Scientist: What kind of surface does this minibinder cover on its target, a TIGR03067 domain-containing protein from Opitutaceae?

The target sequence: MEKNHPLPEIEGNWQVIRAELGGQPMPADAAEHVELRFSAQNYEVRFGAEATDEGTYQIDQKAPFLEIAMTGMKGVNEGKTIPGILQLKGDRLRICYALETEQAPSDFSAPAGTLNYLASYRRKP

The 64-residue starting binder: MSELERAVAEALEEAERHLDEFDEPTRRFLEAARSSLESGEATPRQLGALAMFLKPINYARRNR

Modelled complex:
């Protein structure tokens, strides 16, 4: 039997709607090819049919935001644990990652001068 | 040169061969990425972040 999942609603496939990194937006036609899958305790990031980042995730129920830690096992983030915050409402998900620090971001922003990655997703059918 | 740095360099070189196919915001991102890579000071986390953007940029172009 699966152990308690603090946010089982996050499981599924998520299509990036918008992303930015340190104030630089991802081009819309590139974003439409980026998908994020959560399944059990694993995540997978794909560009079209190609998996490019895979690993595990853990969610902590903290205030004021839920925190997520993604630990890369294969791909561009292999060997790294990336802290973030998230917000899930129905079929919409936002995640803000701090790619350079060990502490999760304090808000859902990715301003210039940071290495914060803010992504908004819609659940795929 | 690390494997990650080499992968970022290759992805950036591919995008740069096709600059005329990108809009201005994308070209500005590519210029910033080139500057960061050439600085020699990009950390593994910074290189990973660059790859997270470069790979889908190249994928989208190839699949137009």
């Amino acid at each position: 039997m699966e152990k308690n999942h603090p946010l089982p609603e996050i499981e599924g496939n998520w299509q990036v709607i918008r992303a930015e990194l340190g104030g630089q937006p991802m081009p819309a036609d590139a974003a439409e090819h980026v998908e994020l899958r959560f399944s059990a305790q694993n995540y997978e990031v794909r560009f079209g049919a190609e998996a490019t980042d895979e690993g595990t995730y853990q969610i902590d129920q903290k205030a004021p935001f839920l925190e997520i830690a993604m630990t890369g096992m294969k791909g561009v983030n292999e060997g790294k644990t990336i802290p973030g915050i998230l917000q899930l409402k129905g079929d919409r998900l936002r995640i803000c990652y701090a790619l350079e620090t060990e502490q999760a971001p304090s808000d859902f922003s990715a301003p210039a001068g940071t290495l914060n990655y803010l992504a908004s997703y819609r659940r795929k059918p | 040169m690390s494997e990650l740095e080499r992968a970022v360099a290759e992805a950036l070189e591919e995008a740069e061969r096709h600059l005329d196919e990108f809009d201005e915001p994308t070209r500005r991102f590519l210029e910033a990425a080139r500057s960061s890579l050439e600085s020699g000071e990009a950390t593994p986390r910074q290189l990973g972040a660059l790859a997270m953007f470069l790979k889908p940029i190249n994928y989208a172009r190839r699949n137009r």

Colleague: It covers a largely hydrophobic patch, including Leu21, Met26, Val34, Phe47, Val76, Leu115 and Tyr117, bordered by charged residues such as Asp29, Glu50 and Lys80. The binder's third helix makes most of the contacts. All structures and outcomes here are computed rather than measured, with each effect coming from a comparison of predicted interfaces.

Scientist: What happens in the first step, G48D+F53Y+K55R+Y59K?

Colleague: It ranks worse than the start. In the third helix, binder Phe53 lies against target Glu20, Leu21, Met26 and Tyr117, while binder Lys55 and Tyr59 meet target Phe47. Adding charge and polarity to this face may be costly, but the variant cannot be placed reliably, so its contacts are unknown.

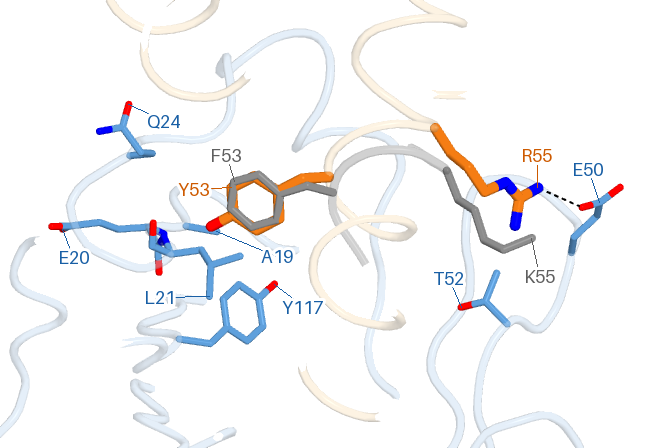
F53Y and K55R near target Leu21, Glu50 and Tyr117, with old side chains gray, new ones orange and target residues blue. Here and below, any dashes link polar atoms that lie close in one sampled model; only those that persist from model to model count as bonds in the text.

Scientist: What about T26F+M52I+P56V+I57N?

Colleague: Predicted affinity falls. Binder Thr26 and Ile57 originally touch target Pro27, binder Met52 meets target Tyr117, and binder Pro56 sits among target Ala30, Val34 and Phe47. Isoleucine and valine, which branch near the backbone, may fit poorly at 52 and 56, although no dependable arrangement emerges to show it.

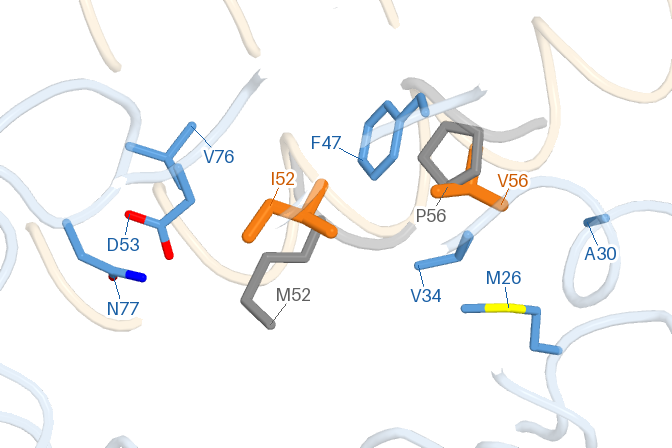
P56V and M52I near target Met26, Ala30, Val34, Phe47 and Val76.

Scientist: How does K55R+Y59R fare?

Colleague: It is predicted to destabilize the complex, and the binder's position becomes uncertain. Both original side chains cover target Phe47, and the tyrosine also reaches target His33 and Gly48. Arginine's broad, charged tip is plausibly a poor neighbour for that phenyl ring.

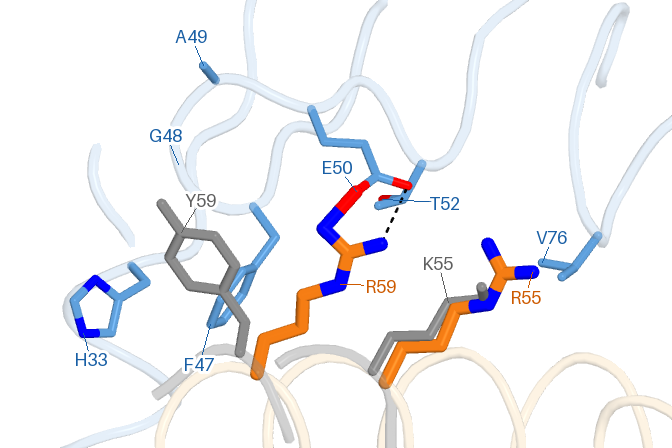
Y59R and K55R near target His33, Phe47, Glu50 and Val76.

Scientist: And M52R+R64Y?

Colleague: The pair ranks worse, with no clear binding geometry. It puts a charge where binder Met52 rests against target Tyr117, and removes the salt bridge from the binder's terminal Arg64 to target Asp29. Burying a charge is usually expensive, but this step alone cannot separate the two effects.

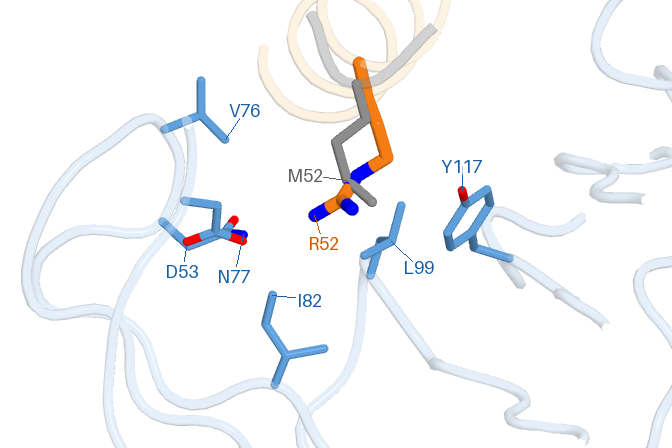
M52R near target Ile82, Leu99 and Tyr117.

Scientist: What does T43Q+G48F+M52I+P56W do?

Colleague: The modelled interface deteriorates. Binder Thr43, in a loop, has no lasting target contact, and binder Gly48 only grazes target Val76. Large rings at 48 and in Pro56's hydrophobic niche could hold the helix off the surface, though the placement is too doubtful to confirm crowding.

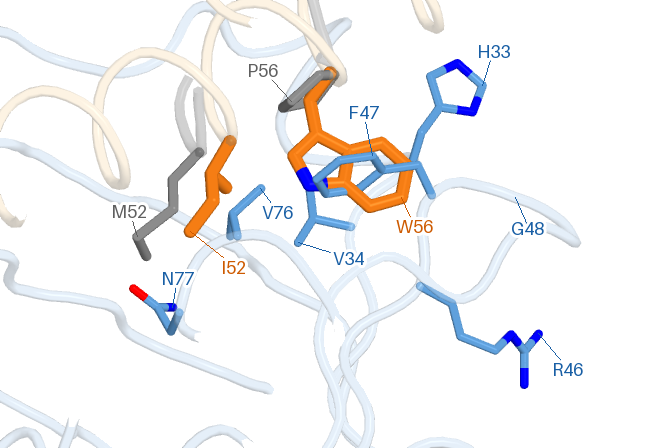
P56W and M52I, laid onto the earlier design's pose, near target His33, Val34, Phe47 and Val76.

Scientist: Where does P44I+R64Y land?

Colleague: It ranks about the same, so the start remains the parent sequence, the design each step builds on. Binder Ile44 loses the proline's backbone hydrogen bond to target Lys80, and binder Tyr64 only brushes target Asp29. Binder Arg61 takes over that salt bridge, while binder Met52 gains target Leu99. These gains may offset the losses. Arg64 thus looks replaceable, which casts suspicion on M52R in the earlier pair.

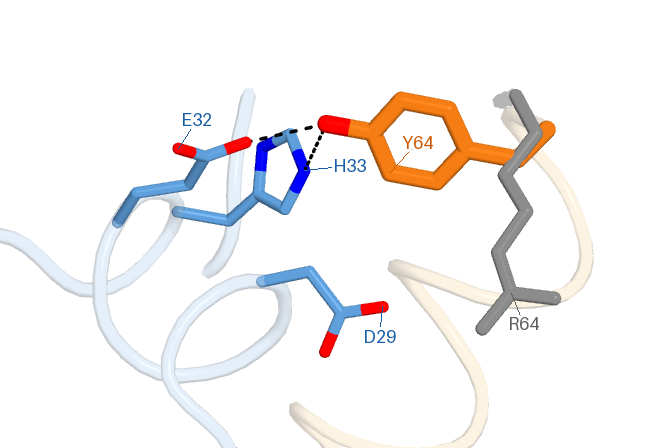
R64Y near target Asp29, Glu32 and His33.

Scientist: What comes of A49T+F53R?

Colleague: Predicted affinity falls, and the binder finds no well-defined seat. Its Ala49 normally tucks against target Leu21 and Leu115, one helical turn from its Phe53. Both replacements are more polar, which probably suits those leucines badly.

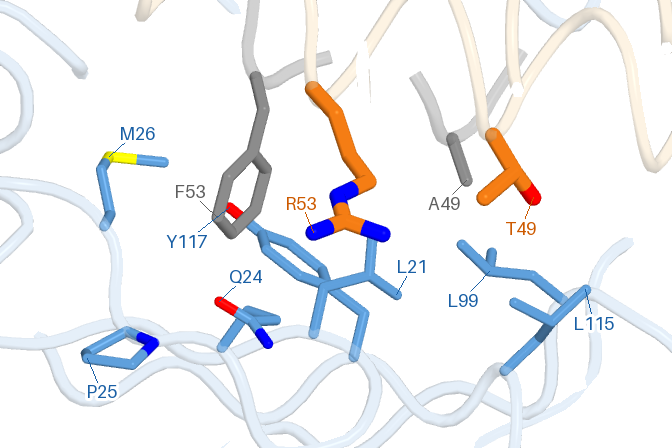
F53R and A49T near target Leu21, Met26, Leu115 and Tyr117.

Scientist: How about L4M+F53K?

Colleague: That ranks worse. Binder Leu4, in the first helix, makes only glancing contact with target Lys80, whereas binder Phe53 covers hydrophobic surface. Swapping that ring for a charge is the likelier cause, but there are no trustworthy new contacts to check.

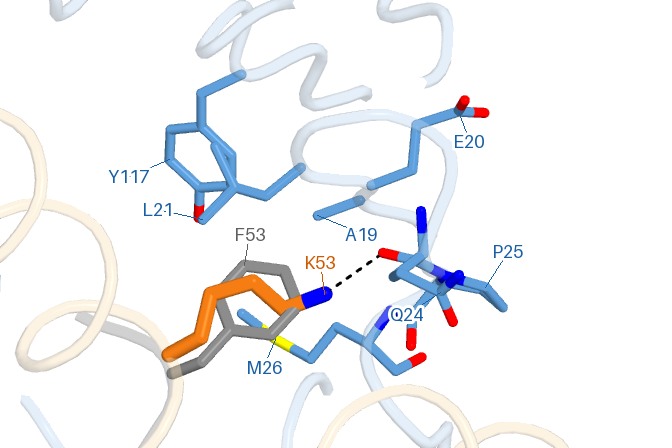
F53K near target Glu20, Leu21, Met26 and Tyr117.

Scientist: What is the result of Q46D+M52A+P56I+A60Q?

Colleague: These changes are predicted to destabilize the complex. Binder Gln46 lies against target Leu115, and binder Ala60 against target Asp29 and Ala30. Shortening the side chains at 46 and 52 while enlarging those at 56 and 60 could spoil the helix's fit, though the resulting geometry is unresolved.

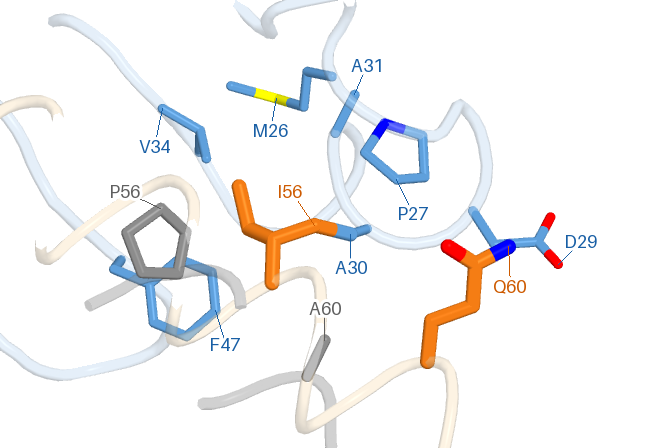
P56I and A60Q near target Asp29, Ala30, Val34 and Phe47.

Scientist: And A49M+K55W+P56F+Y59N?

Colleague: The modelled interface deteriorates, leaving no reliable binding mode. The binder gains bulk opposite target Leu21, Val34 and Phe47, and loses its tyrosine ring beside target His33. A hydrophobic surface may still lack room for larger hydrophobic side chains, although the lost ring could matter as much.

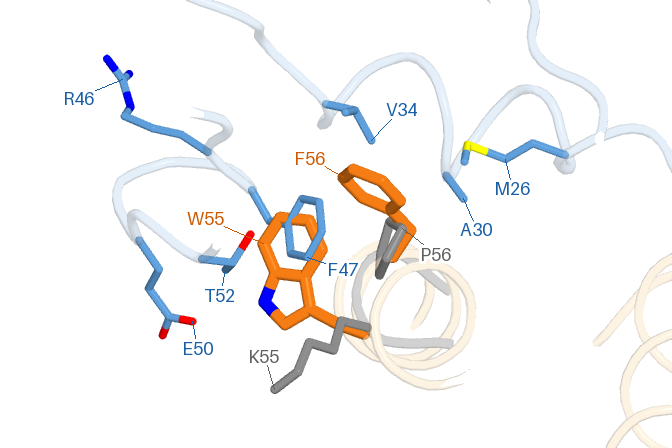
P56F and K55W, laid onto the earlier design's pose, near target Ala30, Val34, Phe47 and Glu50.

Scientist: What happens with P44D+K55G?

Colleague: Predicted affinity rises sharply, and this becomes the parent sequence. Binder Asp44, at the start of the third helix, keeps the backbone hydrogen bond to target Lys80 and adds a salt bridge to it. Binder Gly55 gives up the lysine's contact with target Val76 and scarcely reaches target Phe47. The new charge pair may help, as may clearing a long, charged side chain from a hydrophobic spot, but neither change appears alone.

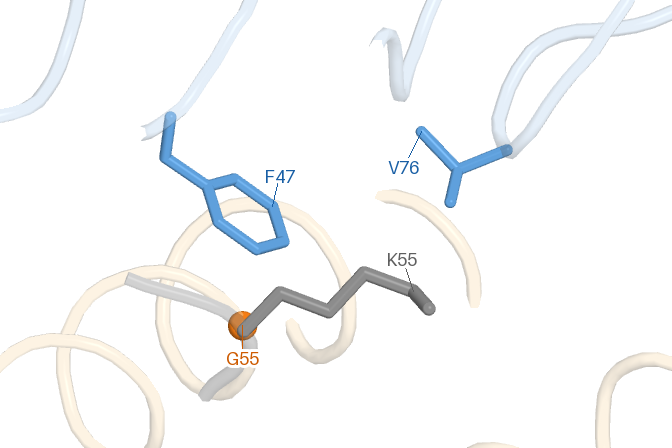
K55G near target Phe47 and Val76.

Scientist: How does L30V+G48A+F53H compare with that parent sequence?

Colleague: It ranks better and is carried forward. Binder Val30 has no persistent target contact, and binder Ala48 lightly touches target Val76, Asn77 and Lys80. Binder His53 keeps a ring against target Leu21 and Met26 but loses Glu20, Pro25 and Tyr117. Binder Asp44 also loses its backbone hydrogen bond, so the contacts do not explain the gain. Alanine's greater helix preference over glycine might contribute.

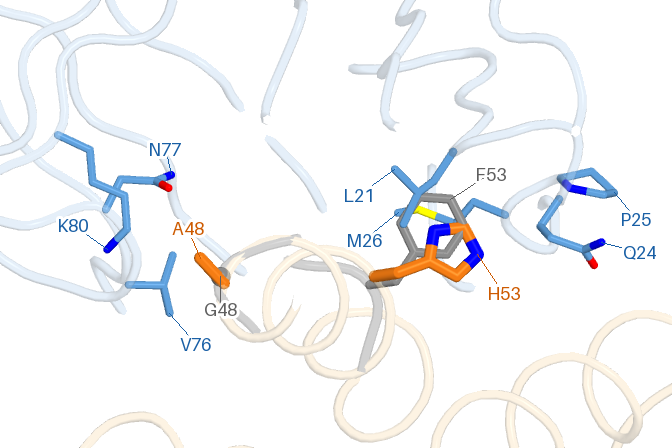
F53H and G48A near target Leu21, Met26, Val76 and Lys80.

Scientist: What does L50I+A51L do?

Colleague: The modelled interface improves, and both changes join the parent sequence. Binder position 50 makes no sustained target contact before or after. Position 51 meets target Val76 in both versions, and leucine plausibly covers that valine more fully than alanine, though an indirect effect of L50I is possible.

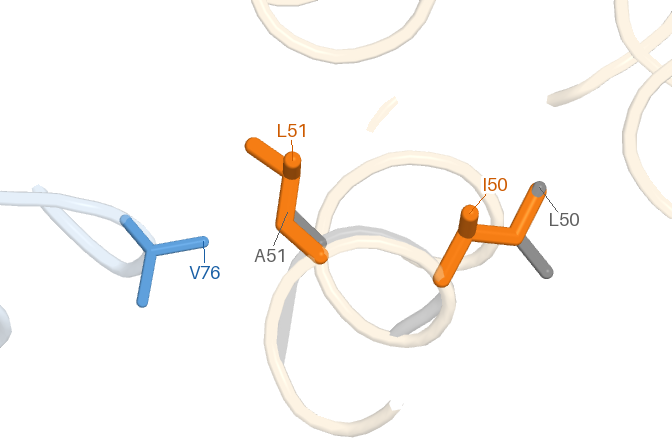
A51L and L50I shown with target Val76.

Scientist: What about A48G+A49L+Y59K?

Colleague: It ranks far worse, and the binder's placement is no longer dependable. It removes the methyl group that now rests on target Val76, enlarges the alanine facing target Leu21 and Leu115, and replaces the ring beside target His33 and Phe47 with a charge. Any of these could be responsible.

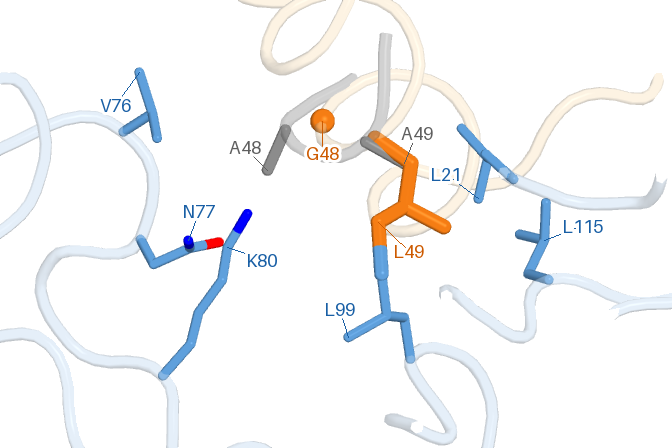
A49L and A48G near target Leu21, Val76 and Leu115.

Scientist: And P25K+R45L+Q46M+Y59D?

Colleague: Predicted affinity falls steeply. Binder Pro25 only skims target Gln24, but binder Arg45 lies along target Lys80 and Glu100 and hydrogen-bonds to the backbone of target Leu99. A leucine side chain cannot make that bond. The Tyr59 ring also goes, and the side chain facing target Leu115 changes. Without a credible new arrangement, the cause stays open.

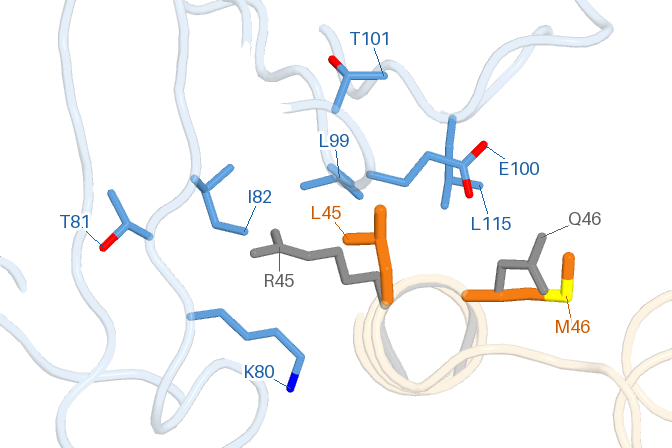
R45L and Q46M, laid onto the earlier design's pose, near target Lys80, Leu99, Glu100 and Leu115.

Scientist: How does Q46E+A48R+Y59D turn out?

Colleague: It is predicted to destabilize the complex greatly. Binder Glu46 still meets target Leu115. Binder Arg48 hydrogen-bonds to the backbone of target Val76 but brings its positive charge close to target Lys80. Binder Asp59 still touches target Phe47 and hydrogen-bonds to target His33 and the backbone of target Gly48. Charge repulsion and lost aromatic surface may outweigh the added hydrogen bonds.

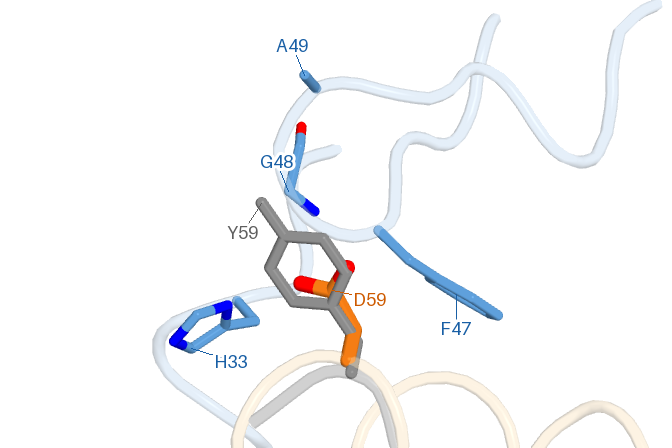
Y59D near target His33, Phe47 and Gly48.

Scientist: What follows from A7Q+A32K?

Colleague: Predicted affinity is essentially unchanged, and the parent sequence stays. These positions, in the binder's first and second helices, make no steady contact with the target in either form. A backbone hydrogen bond appears between binder Pro25 and target Gln24, without evident benefit.

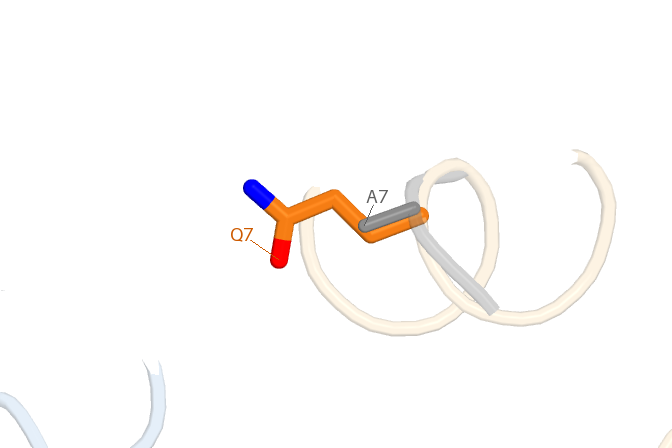
A7Q, with no target residue close enough to be drawn.

Scientist: What about L4K+A7Q+F29W+N63H?

Colleague: This step is predicted to stabilize the complex and gives the new parent sequence. Binder Lys4 hydrogen-bonds to the backbone of target Val76, despite approaching the like charge of target Lys80. Binder Trp29 keeps target Gln24 but loses target Leu21, while binder Gln7 and His63 have no regular target partner. Elsewhere, binder Asp44 regains its salt bridge to target Lys80, which had lapsed, and binder Arg62 forms one with target Glu50. These polar links may explain the gain, but no single change can be credited.

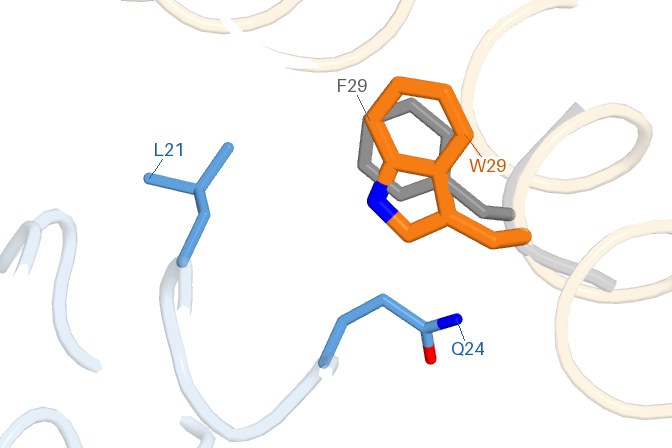
F29W near target Leu21 and Gln24.

Scientist: How does I57R+Y59L fare?

Colleague: The modelled interface deteriorates severely. Binder Arg57 retains target Pro27 and adds a hydrogen bond to the backbone of target Pro25. Binder Leu59 keeps target His33 and Phe47 but no longer reaches Gly48 or Glu50, and binder Arg62 loses its salt bridge. Hydrophobicity alone may therefore be insufficient at 59, although the new charge at 57 could also hurt.

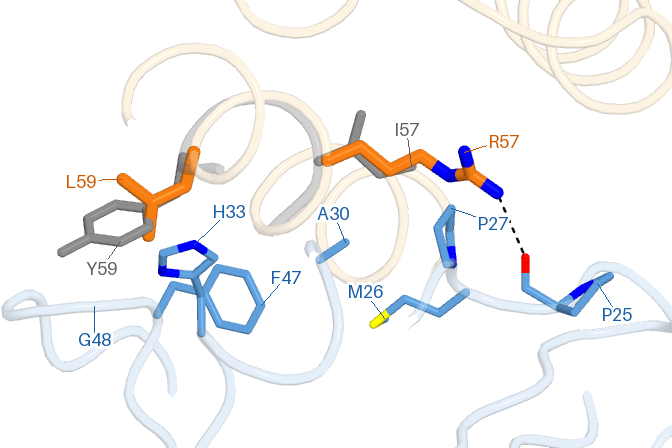
Y59L and I57R near target Pro25, Pro27, His33 and Phe47.

Scientist: Which design ranks best overall?

Colleague: The one carrying L4K+A7Q+F29W+L30V+P44D+G48A+L50I+A51L+F53H+K55G+N63H. It ranks far better than the start, and its interface is predicted with confidence.

Its sequence: MSEKERQVAEALEEAERHLDEFDEPTRRWVEAARSSLESGEATDRQLAAILMHLGPINYARRHR

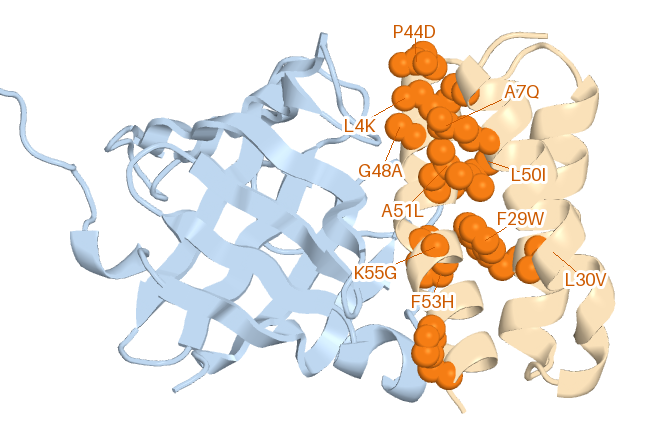
The whole final complex, with the target pale blue, the binder pale orange and side chains that differ from the start as orange spheres.

Scientist: So what does this target want from a binder?

Colleague: The predictions favor a helix with an uncharged, closely fitting centre. That means binder Ala49 against target Leu21 and Leu115, binder Leu51 against target Val76, binder Met52 against target Leu99 and Tyr117, and compact binder Pro56 among target Met26, Ala30, Val34 and Phe47. They favor small residues at binder positions 48 and 55, a ring such as histidine at 53, and tyrosine at 59 beside target His33 and Phe47.

At the edges, they favor polar partners: binder Asp44 for target Lys80, binder Arg62 for target Glu50, and binder Arg45 and Lys4 for the backbones of target Leu99 and Val76, respectively. Target Asp29 can apparently pair with binder Arg64 or Arg61.

They argue against charges at binder positions 48, 52 and 53, extra bulk at 49 and 56, and replacing Tyr59. Since every step combines changes, these preferences remain inferences from the predicted pattern.